Mutating a nanobody against a DUF3037 protein

The target is a DUF3037 domain-containing protein from Burkholderiales.

Target sequence: MDMTKFYEYVVLRLAPDAIRGESINVGLAIFPQGESPVTRISASLAKVRQLDASWNSSRADRFRDAVQEIIADENRPIVERISLLAALGYCLPGEPGFFYASPATLAEEIRLVEAQYITAKNEPSRRAPRSKLHHEIAQRFKSMELLGKTADDLLDHLVVPHVSIPGTPDLKADFVYKNGVYRITQTLDYRVSSQGARQKIAEACTKVTAAQQGQKVWGDTTMKFALVCVPREVADIADSHLDLLYASGFKIFHADKAKDLAAYHAEAFAH

Starting nanobody, numbered sequentially along the chain: QVQLQESGGGLVQPGGSLRLSCAASGTTVSLSVMGWYRQAPGKERELVASIILGNNTIYAESVEGRFTISRDNVKNTLYLQMNSLKPEDTAMYYCRDFTDGSWGQGTQVTVSS

Backbone model:
């Protein structure tokens, strides 16, 4: 039995010199659905000391305790607690990040977020896991009890991930759903470097080709959706890739915008 | 750096044909994802045809069956053959390299009796 829950998080930052405006990511504040929030400091002492030489385990503990005191105040809405953290320079202002996890997957999901923001080496083109958006969307389907495992689950009106297109096993759809009409959903995650974003044209082409072949196999009425995450820094690079999807008959939704994600669910799972 | 030069536009009667060319430098057309856009007065640019990896082609519904995108590897040139032209095809036509995002300067196509 799998009790998947929604988790929100903010990346905690140390900014020891407000005049310079430099900061370093040191941990996470995590807000589990229906549970008390938790503060985790996971940056190494050596990494943080590159910015603030006075950093030590005692200061890390006091920082954790200060953050925990703020986020544990359940008399304040989460948005206000995040705003207070941001006003103190402990995180960036704005919306929290999110993921879904079960008790069995929670530690791995947290480790992936930490790897992305806190412990990752500073590498050019080091991406979030190649299936990060796919993983996030799959977990969302799972929390809605819509996620299937095998192609037979299409008969039960479940969303099946990683479906090979019949007759062309090298071509895969990220998600397939069938209720009368087949619906293909492809994901494209541009939370990468500018060089990585340029290289995504090959992935975009492959996913367009897979959806075209799927439409040939499952019929002309097959609907094609794209869930994308496009940071502003690479939006001009992704522009031509999204044009390609649109011209190929995809309806495009931005997975990092709540209204778009809701509109996607309304269209993709309409009866 | 990528440079794209369109040519072959002009005035043509409905039902006529034109062939647009996009000469490229700083990129290899045979290895690139490229396409043709058009922009009619007062409208946004729209993708009308593209060649993607594996020589797969994609056409806007409004031009499918009438337009053909192709390339010449020796001349490093992208083409758009436009047949059965209609007044609604009147637009400035642009070539684009999708990897780099570069645009050409455009060539005008006018379909009028």
């Amino acid at each position: 039995m799998d009790m998947t829950k929604f988790y929100e998080y903010v990346v905690l930052r140390l900014a020891p010199d407000a005049i310079r405006g430099e900061s370093i990511n040191v941990g996470l504040a995590i807000f589990p659905q229906g549970e008390s929030p938790v503060t985790r400091i996971s940056a190494s002492l050596a990494k943080v000391r590159q910015l603030d030489a006075s950093w030590n385990s005692s200061r890390a503990d006091r920082f954790r305790d200060a953050v925990q005191e703020i986020i544990a105040d359940e008399n304040r809405p989460i948005v206000e607690r995040i705003s207070l953290l941001a006003a103190l320079g402990y995180c960036l202002p704005g919306e929290p990040g999110f993921f879904y996890a079960s008790p069995a997957t929670l530690a791995e999901e947290i480790r992936l977020v930490e790897a992305q923001y806190i412990t990752a080496k500073n590498e050019p083109s080091r991406r979030a896991p190649r299936s990060k958006l796919h993983h996030e969307i799959a977990q969302r389907f799972k929390s809605m009890e819509l996620l299937g495992k095998t192609a037979d689950d299409l008969l039960d009106h479940l969303v099946v991930p990683h479906v090979s297109i019949p007759g062309t096993p090298d071509l895969k759809a990220d998600f397939v759903y069938k209720n009368g009409v087949y619906r293909i959903t492809q994901t494209l995650d541009y939370r990468v470097s500018s060089q990585g974003a340029r290289q995504k044209i090959a992935e975009a082409c492959t996913k367009v080709t897979a959806a075209q072949q799927g439409q040939k196999v499952w019929g002309d009425t097959t609907m094609k959706f794209a869930l994308v995450c496009v940071p502003r820094e690479v939006a001009d690079i992704a522009d031509s890739h999204l044009d390609l999807l649109y011209a190929s008959g995809f309806k495009i939704f931005h997975a990092d915008k709540a209204k778009d994600l809701a509109a996607y669910h309304a269209e993709a799972f309409a009866h | 750096q990528v440079q794209l030069q369109e040519s072959g536009g002009g005035l043509v009667q409905p039902g006529g044909s034109l062939r647009l060319s996009c000469a490229a430098s700083g990129t290899t057309v045979s290895l690139s994802v490229m396409g043709w856009y058009r922009q009619a007065p007062g409208k946004e640019r729209e993708l009308v045809a593209s060649i993607i990896l594996g020589n797969n082609t994609i056409y806007a519904e409004s031009v499918e069956g009438r337009f053909t995108i192709s390339r010449d590897n020796v001349k490093n040139t992208l083409y758009l053959q436009m047949n059965s032209l209609k007044p609604e095809d009147t637009a400035m036509y642009y070539c684009r390299d999708f990897t780099d995002g570069s645009w050409g300067q455009g060539t005008q196509v006018t379909v009028s009796s």

All structures and binding outcomes here are computer predictions, not measurements.

The first design puts arginine in place of the binder's Ser50, a CDR2 residue that grazes target Leu244. In a word, the predicted effect is detrimental, and severely so. No reliable pose emerges, perhaps because a long, charged side chain fits poorly beside this leucine.

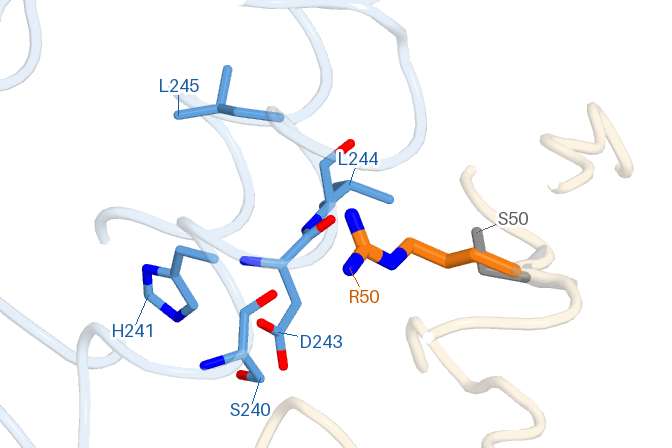
Arginine in place of Ser50 near target Asp243 and Leu244, with the old side chain gray, the new one orange and target residues blue. The close-ups each come from a single predicted structure, whose polar contacts are dashed; a bond that most other predictions lack is treated as absent in the text.

The next puts glycine in place of CDR1 Val29, which has no stable target contact. With this mutation, the binder is predicted to outbind the reference, here the starting nanobody, and replaces it. Glycine makes no stable contact either, so any benefit may come from backbone flexibility.

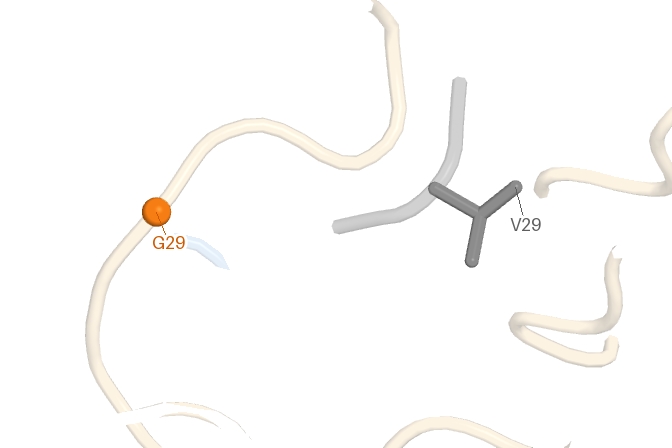
Glycine in place of Val29, with no target residue close enough to draw.

Three mutations follow together: valine in place of Gly29 and, in CDR2, phenylalanine in place of Gly54 and valine in place of Ile58. Only Ile58 touches the target, at Ala247. Predicted binding is far worse. The binder shifts, Phe54 skims target Glu95, and Val58 meets Leu244, Ala247 and Ser248, while binder Phe98 and Thr99 lose contacts. No single mutation can be blamed.

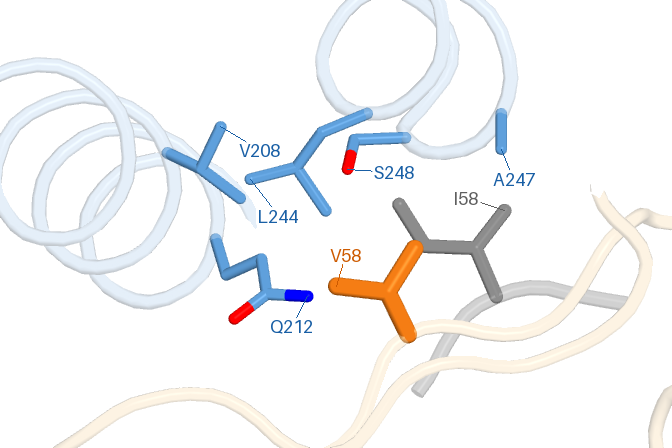
Valine in place of Ile58, with target Leu244, Ala247 and Ser248.

Phenylalanine in place of the noncontacting Gly54 is then tried alone. Against the reference, the modeled hold is looser. The ring reaches target Glu8, Ile78 and Pro96, but the binder moves, and the added contacts do not explain the decline.

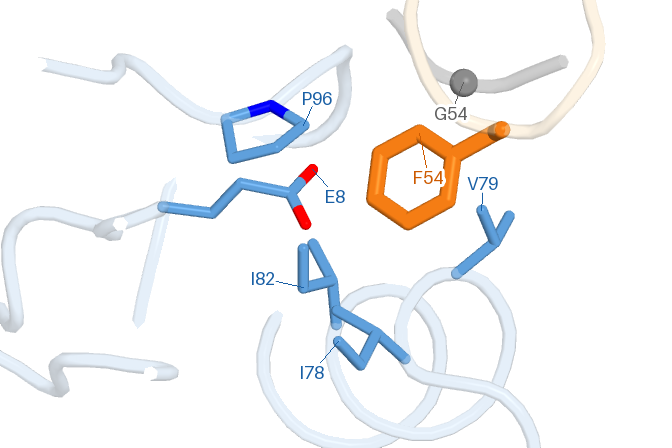
Phenylalanine in place of Gly54, with target Glu8, Ile78 and Pro96.

In CDR3, valine is put in place of Thr99, which rests against target Arg198 and Ile201. Modeling suggests a loss of affinity. Valine keeps Arg198 but loses Ile201; since the two side chains are similar in shape, threonine's hydroxyl may matter in this pose.

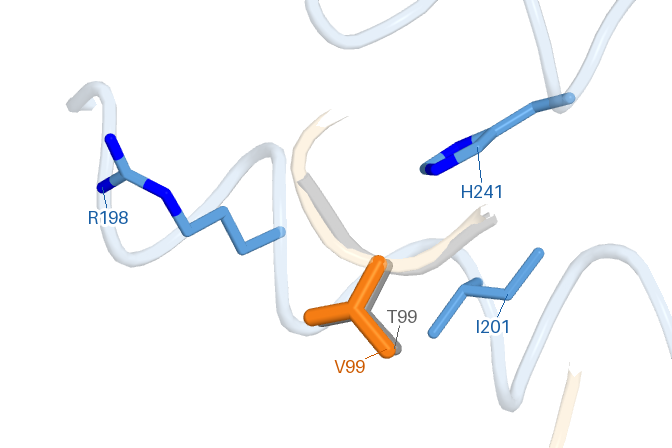
Valine in place of Thr99, with target Arg198 and Ile201.

Glycine in place of Ile58 removes the binder side chain lying against target Ala247. Predicted binding trails the reference. The contact disappears, the pose changes, and binder Phe98 leaves target Ile201. A nonpolar side chain here probably helps seat the nanobody.

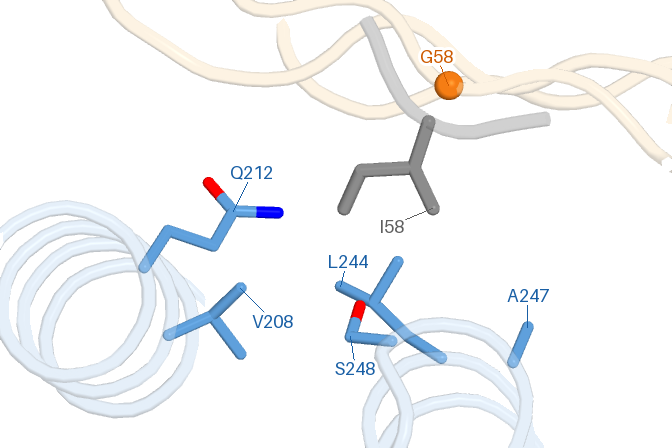
Glycine in place of Ile58, with target Leu244 and Ala247.

Another design combines methionine in place of Gly26, isoleucine in place of Leu31 and isoleucine in place of Arg96. The first two positions, in CDR1, lack stable contacts; CDR3 Arg96 touches target Ser240 and forms salt bridges with Asp239 and Asp243. The prediction, in short, is much worse. The pose shifts, Ile96 only brushes Ser240, and the CDR1 replacements engage nothing. Losing the charge pairs is a plausible cause, though not an isolated one.

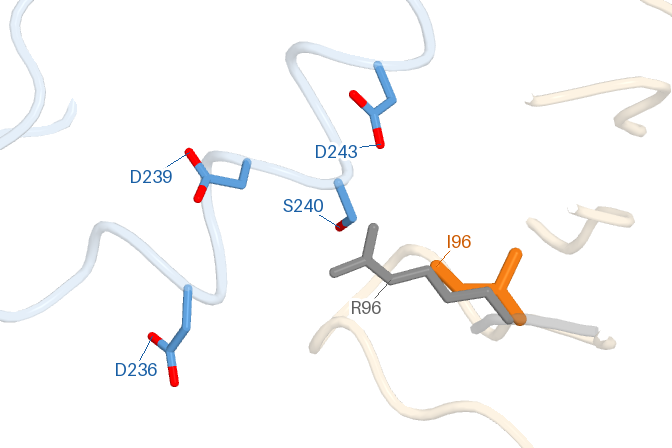
Isoleucine in place of Arg96, with target Asp239, Ser240 and Asp243.

Histidine is next put in place of Ile58, the binder's contact with target Ala247. The variant is expected to fall far short of the reference. Histidine scarcely reaches Ala247, and the displaced binder loses the hydrogen bond from framework Tyr37 to target Asp243 and the Arg96 salt bridge to Asp239. A flat, polar ring seems ill suited to this largely nonpolar helix face.

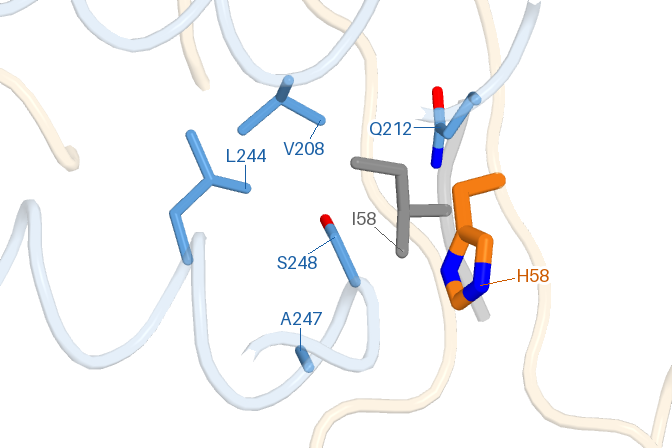
Histidine in place of Ile58, with target Leu244, Ala247 and Ser248.

Isoleucine in place of Thr99 revisits the binder's contact with target Arg198 and Ile201. Computed binding is worse. The pose shifts, leaving only glancing contacts with those residues, Ile237 and His241, and binder Phe98 and Asp100 also lose contacts. Like valine, isoleucine lacks the hydroxyl this pose may prefer.

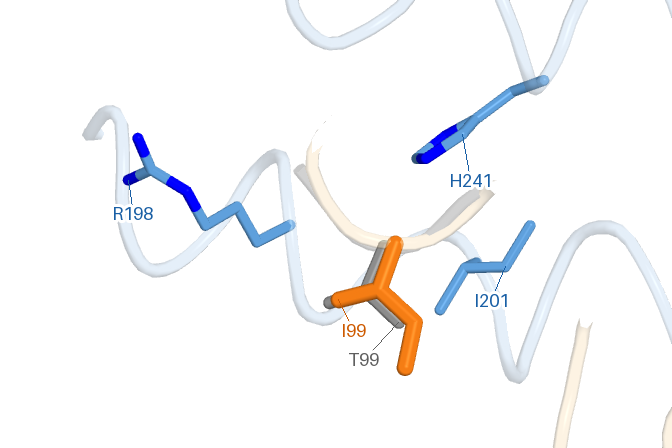
Isoleucine in place of Thr99, with target Arg198, Ile201 and His241.

The next design has isoleucine in place of CDR1 Thr28, phenylalanine in place of Gly54 and valine in place of Thr99. Of the old residues, only Thr99 contacts the target, at Arg198 and Ile201. The predicted hold is firmer, and this becomes the reference.

The binder settles differently. Phe54 nestles among target Glu8, Tyr9, Val10, Phe31, Ile78, Ile82 and Pro96, with a backbone hydrogen bond to Glu8. Ile28 meets target Tyr100, and Val99 meets target Phe98 and Tyr100. Binder Gly29 and Ser30 hydrogen-bond to the backbone of target Thr4 and Phe6, respectively, although some CDR2 contacts with the helices lapse. Two mutations that were unfavorable alone thus belong to a favorable combination, probably because the new pose gives them different, largely hydrophobic partners.

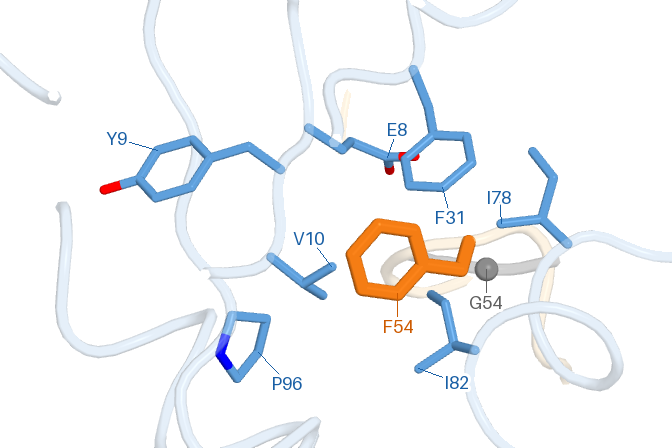
Phenylalanine in place of Gly54, with target Glu8, Val10, Phe31, Ile78 and Ile82.

Threonine in place of Ser30, tyrosine in place of Phe54 and tryptophan in place of binder Phe98 then alter the contacts with target Lys5 and Phe6, the pocket around Val10, and Ile201 and Ser240, respectively. Modeling indicates a large loss of affinity. The binder moves: Thr30 meets Tyr100 instead, Trp98 trades Ile201 for Leu244, and Tyr54 keeps Ile78, Ile82 and Pro96 but loses Glu8, Tyr9, Val10 and Phe31. Any of the larger side chains could be responsible.

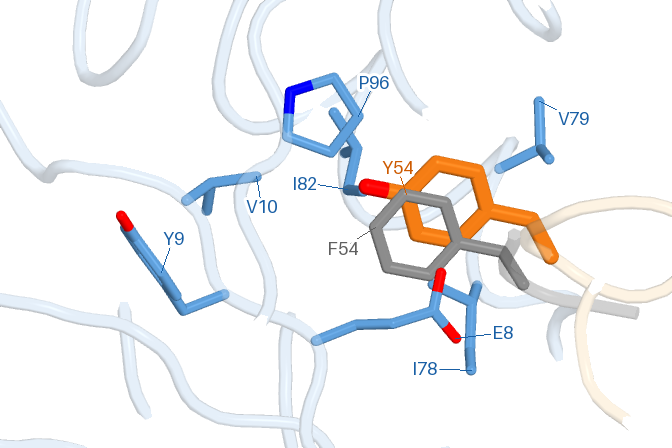
Tyrosine in place of Phe54, with target Glu8, Val10, Ile78 and Ile82.

Valine in place of Ser30, aspartate in place of Ser50 and serine in place of binder Phe98 change the residues touching target Lys5 and Phe6, Leu244, and Ile201 and Ser240. Predicted binding lags far behind the reference. No dependable pose is found. Losing a hydroxyl, placing charge beside a leucine and removing an aromatic ring could each contribute.

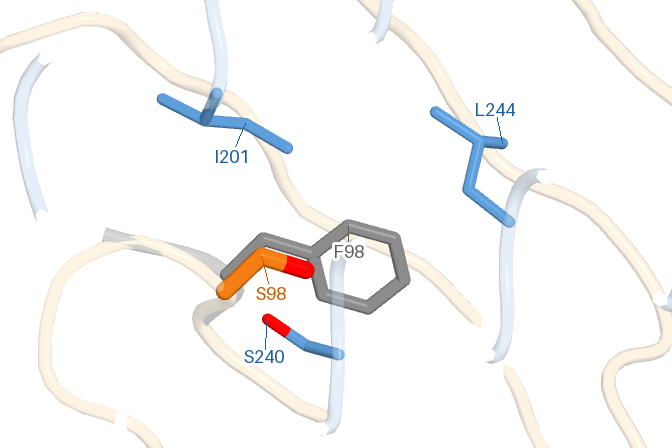
Serine in place of binder Phe98, with target Ile201, Ser240 and Leu244.

Serine is then put in place of Gly29, whose backbone hydrogen-bonds to that of target Thr4. The predicted effect is essentially neutral, and glycine stays. Ser29 only grazes Thr4, but binder Ile28 now touches that residue and Ser30 hydrogen-bonds to target Gln33, which may compensate.

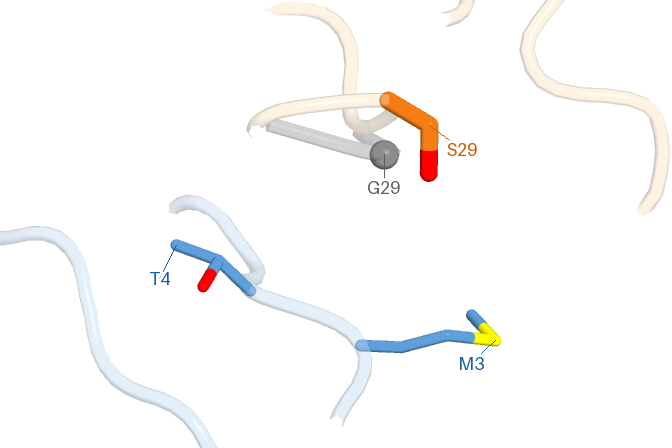
Serine in place of Gly29, with target Met3 and Thr4.

Another combination puts arginine in place of Ser32, phenylalanine in place of Leu53 and tyrosine in place of Phe54. Ser32 touches target Phe6; Leu53 touches Phe6, Glu8, Pro96 and Ala202; Phe54 occupies the pocket. This binder is predicted to underperform the reference badly. Arg32 keeps Phe6, and Phe53 leaves Glu8 and Pro96 for target Phe98, Ile201 and Cys205. Tyr54 loses the same contacts as before, suggesting that the pocket resists a hydroxyl, though tyrosine is never tested alone.

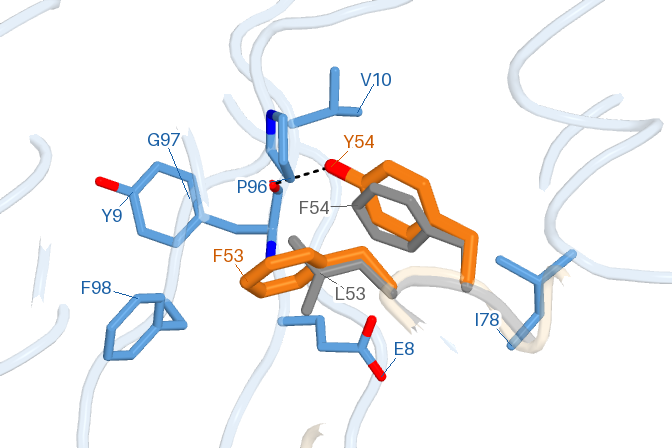
Tyrosine in place of Phe54 and phenylalanine in place of Leu53, with target Glu8, Val10, Pro96 and Phe98.

Leucine in place of Gly101 adds a side chain at a CDR3 position with no stable contact. Predicted binding is better, and the reference is updated. Leucine only brushes target Arg198, Ile237 and Ser240, but in CDR2 Leu53 regains Cys205, and Asn56 and the Thr57 backbone hydrogen-bond to Gln212. The benefit is probably indirect. Binder Arg96 loses both salt bridges, so they appear dispensable here.

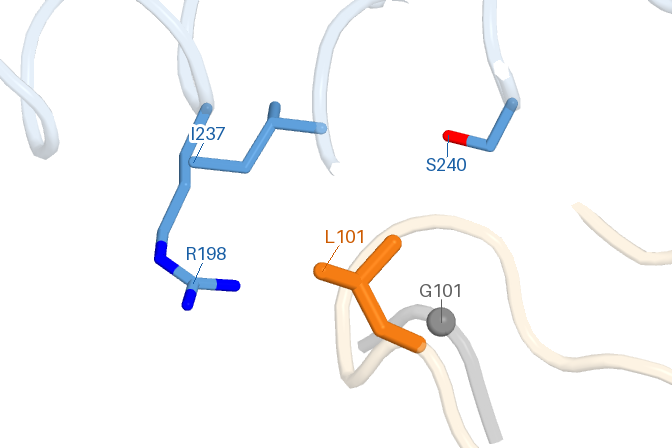
Leucine in place of Gly101, with target Arg198, Ile237 and Ser240.

Valine in place of Ile58 shortens a binder side chain that now lies against target Val208, Leu244, Ala247 and Ser248. The modeled hold is about as firm as before, and isoleucine stays. Valine loses only Val208, while binder Phe98 exchanges Leu244 for Ile201. Either branched, nonpolar residue seems adequate.

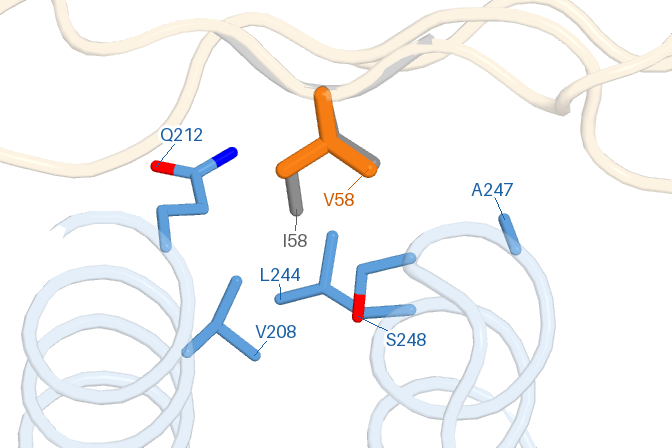
Valine in place of Ile58, with target Val208, Leu244, Ala247 and Ser248.

The best design overall carries Ile28, Gly29, Phe54, Val99 and Leu101. It is predicted to bind far better than the starting nanobody, with a confidently modeled interface.

Final sequence: QVQLQESGGGLVQPGGSLRLSCAASGTIGSLSVMGWYRQAPGKERELVASIILFNNTIYAESVEGRFTISRDNVKNTLYLQMNSLKPEDTAMYYCRDFVDLSWGQGTQVTVSS

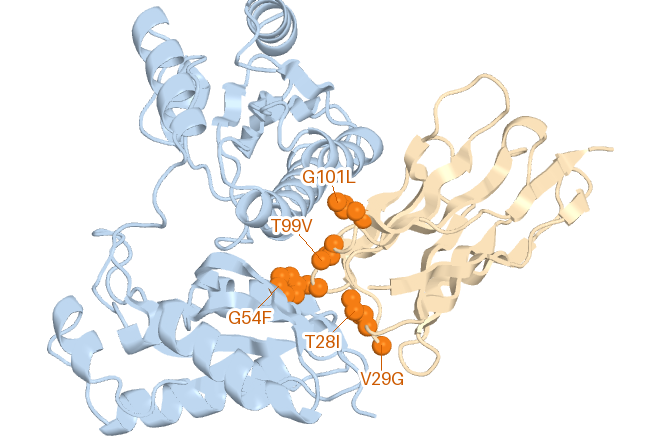
The final complex, with the target pale blue, the binder pale orange and mutated side chains as orange spheres.

The predictions favor a binder that spans the target's helices and neighboring strands. On the helices, nonpolar binder residues Val33, Leu47, Ile52, Leu53, Ile58 and Phe98 cover target Ile201, Cys205, Leu244 and Ala247, while Tyr37 and Asn56 hydrogen-bond to Asp243 and Gln212. Toward the strands, the favored arrangement has phenylalanine at binder position 54 in the pocket around target Val10, Phe31 and Ile82, supported by Ile28 and Val99 against target Tyr100; these work as a set. Small residues at binder positions 29 and 30 suit the target's N-terminal segment, and leucine is preferred to glycine at 101. The predictions disfavor arginine at 50 and glycine or histidine at 58 and, on the weaker evidence of combined mutations, aspartate at 50, tyrosine at 54 and replacement of binder Ser30 or Phe98.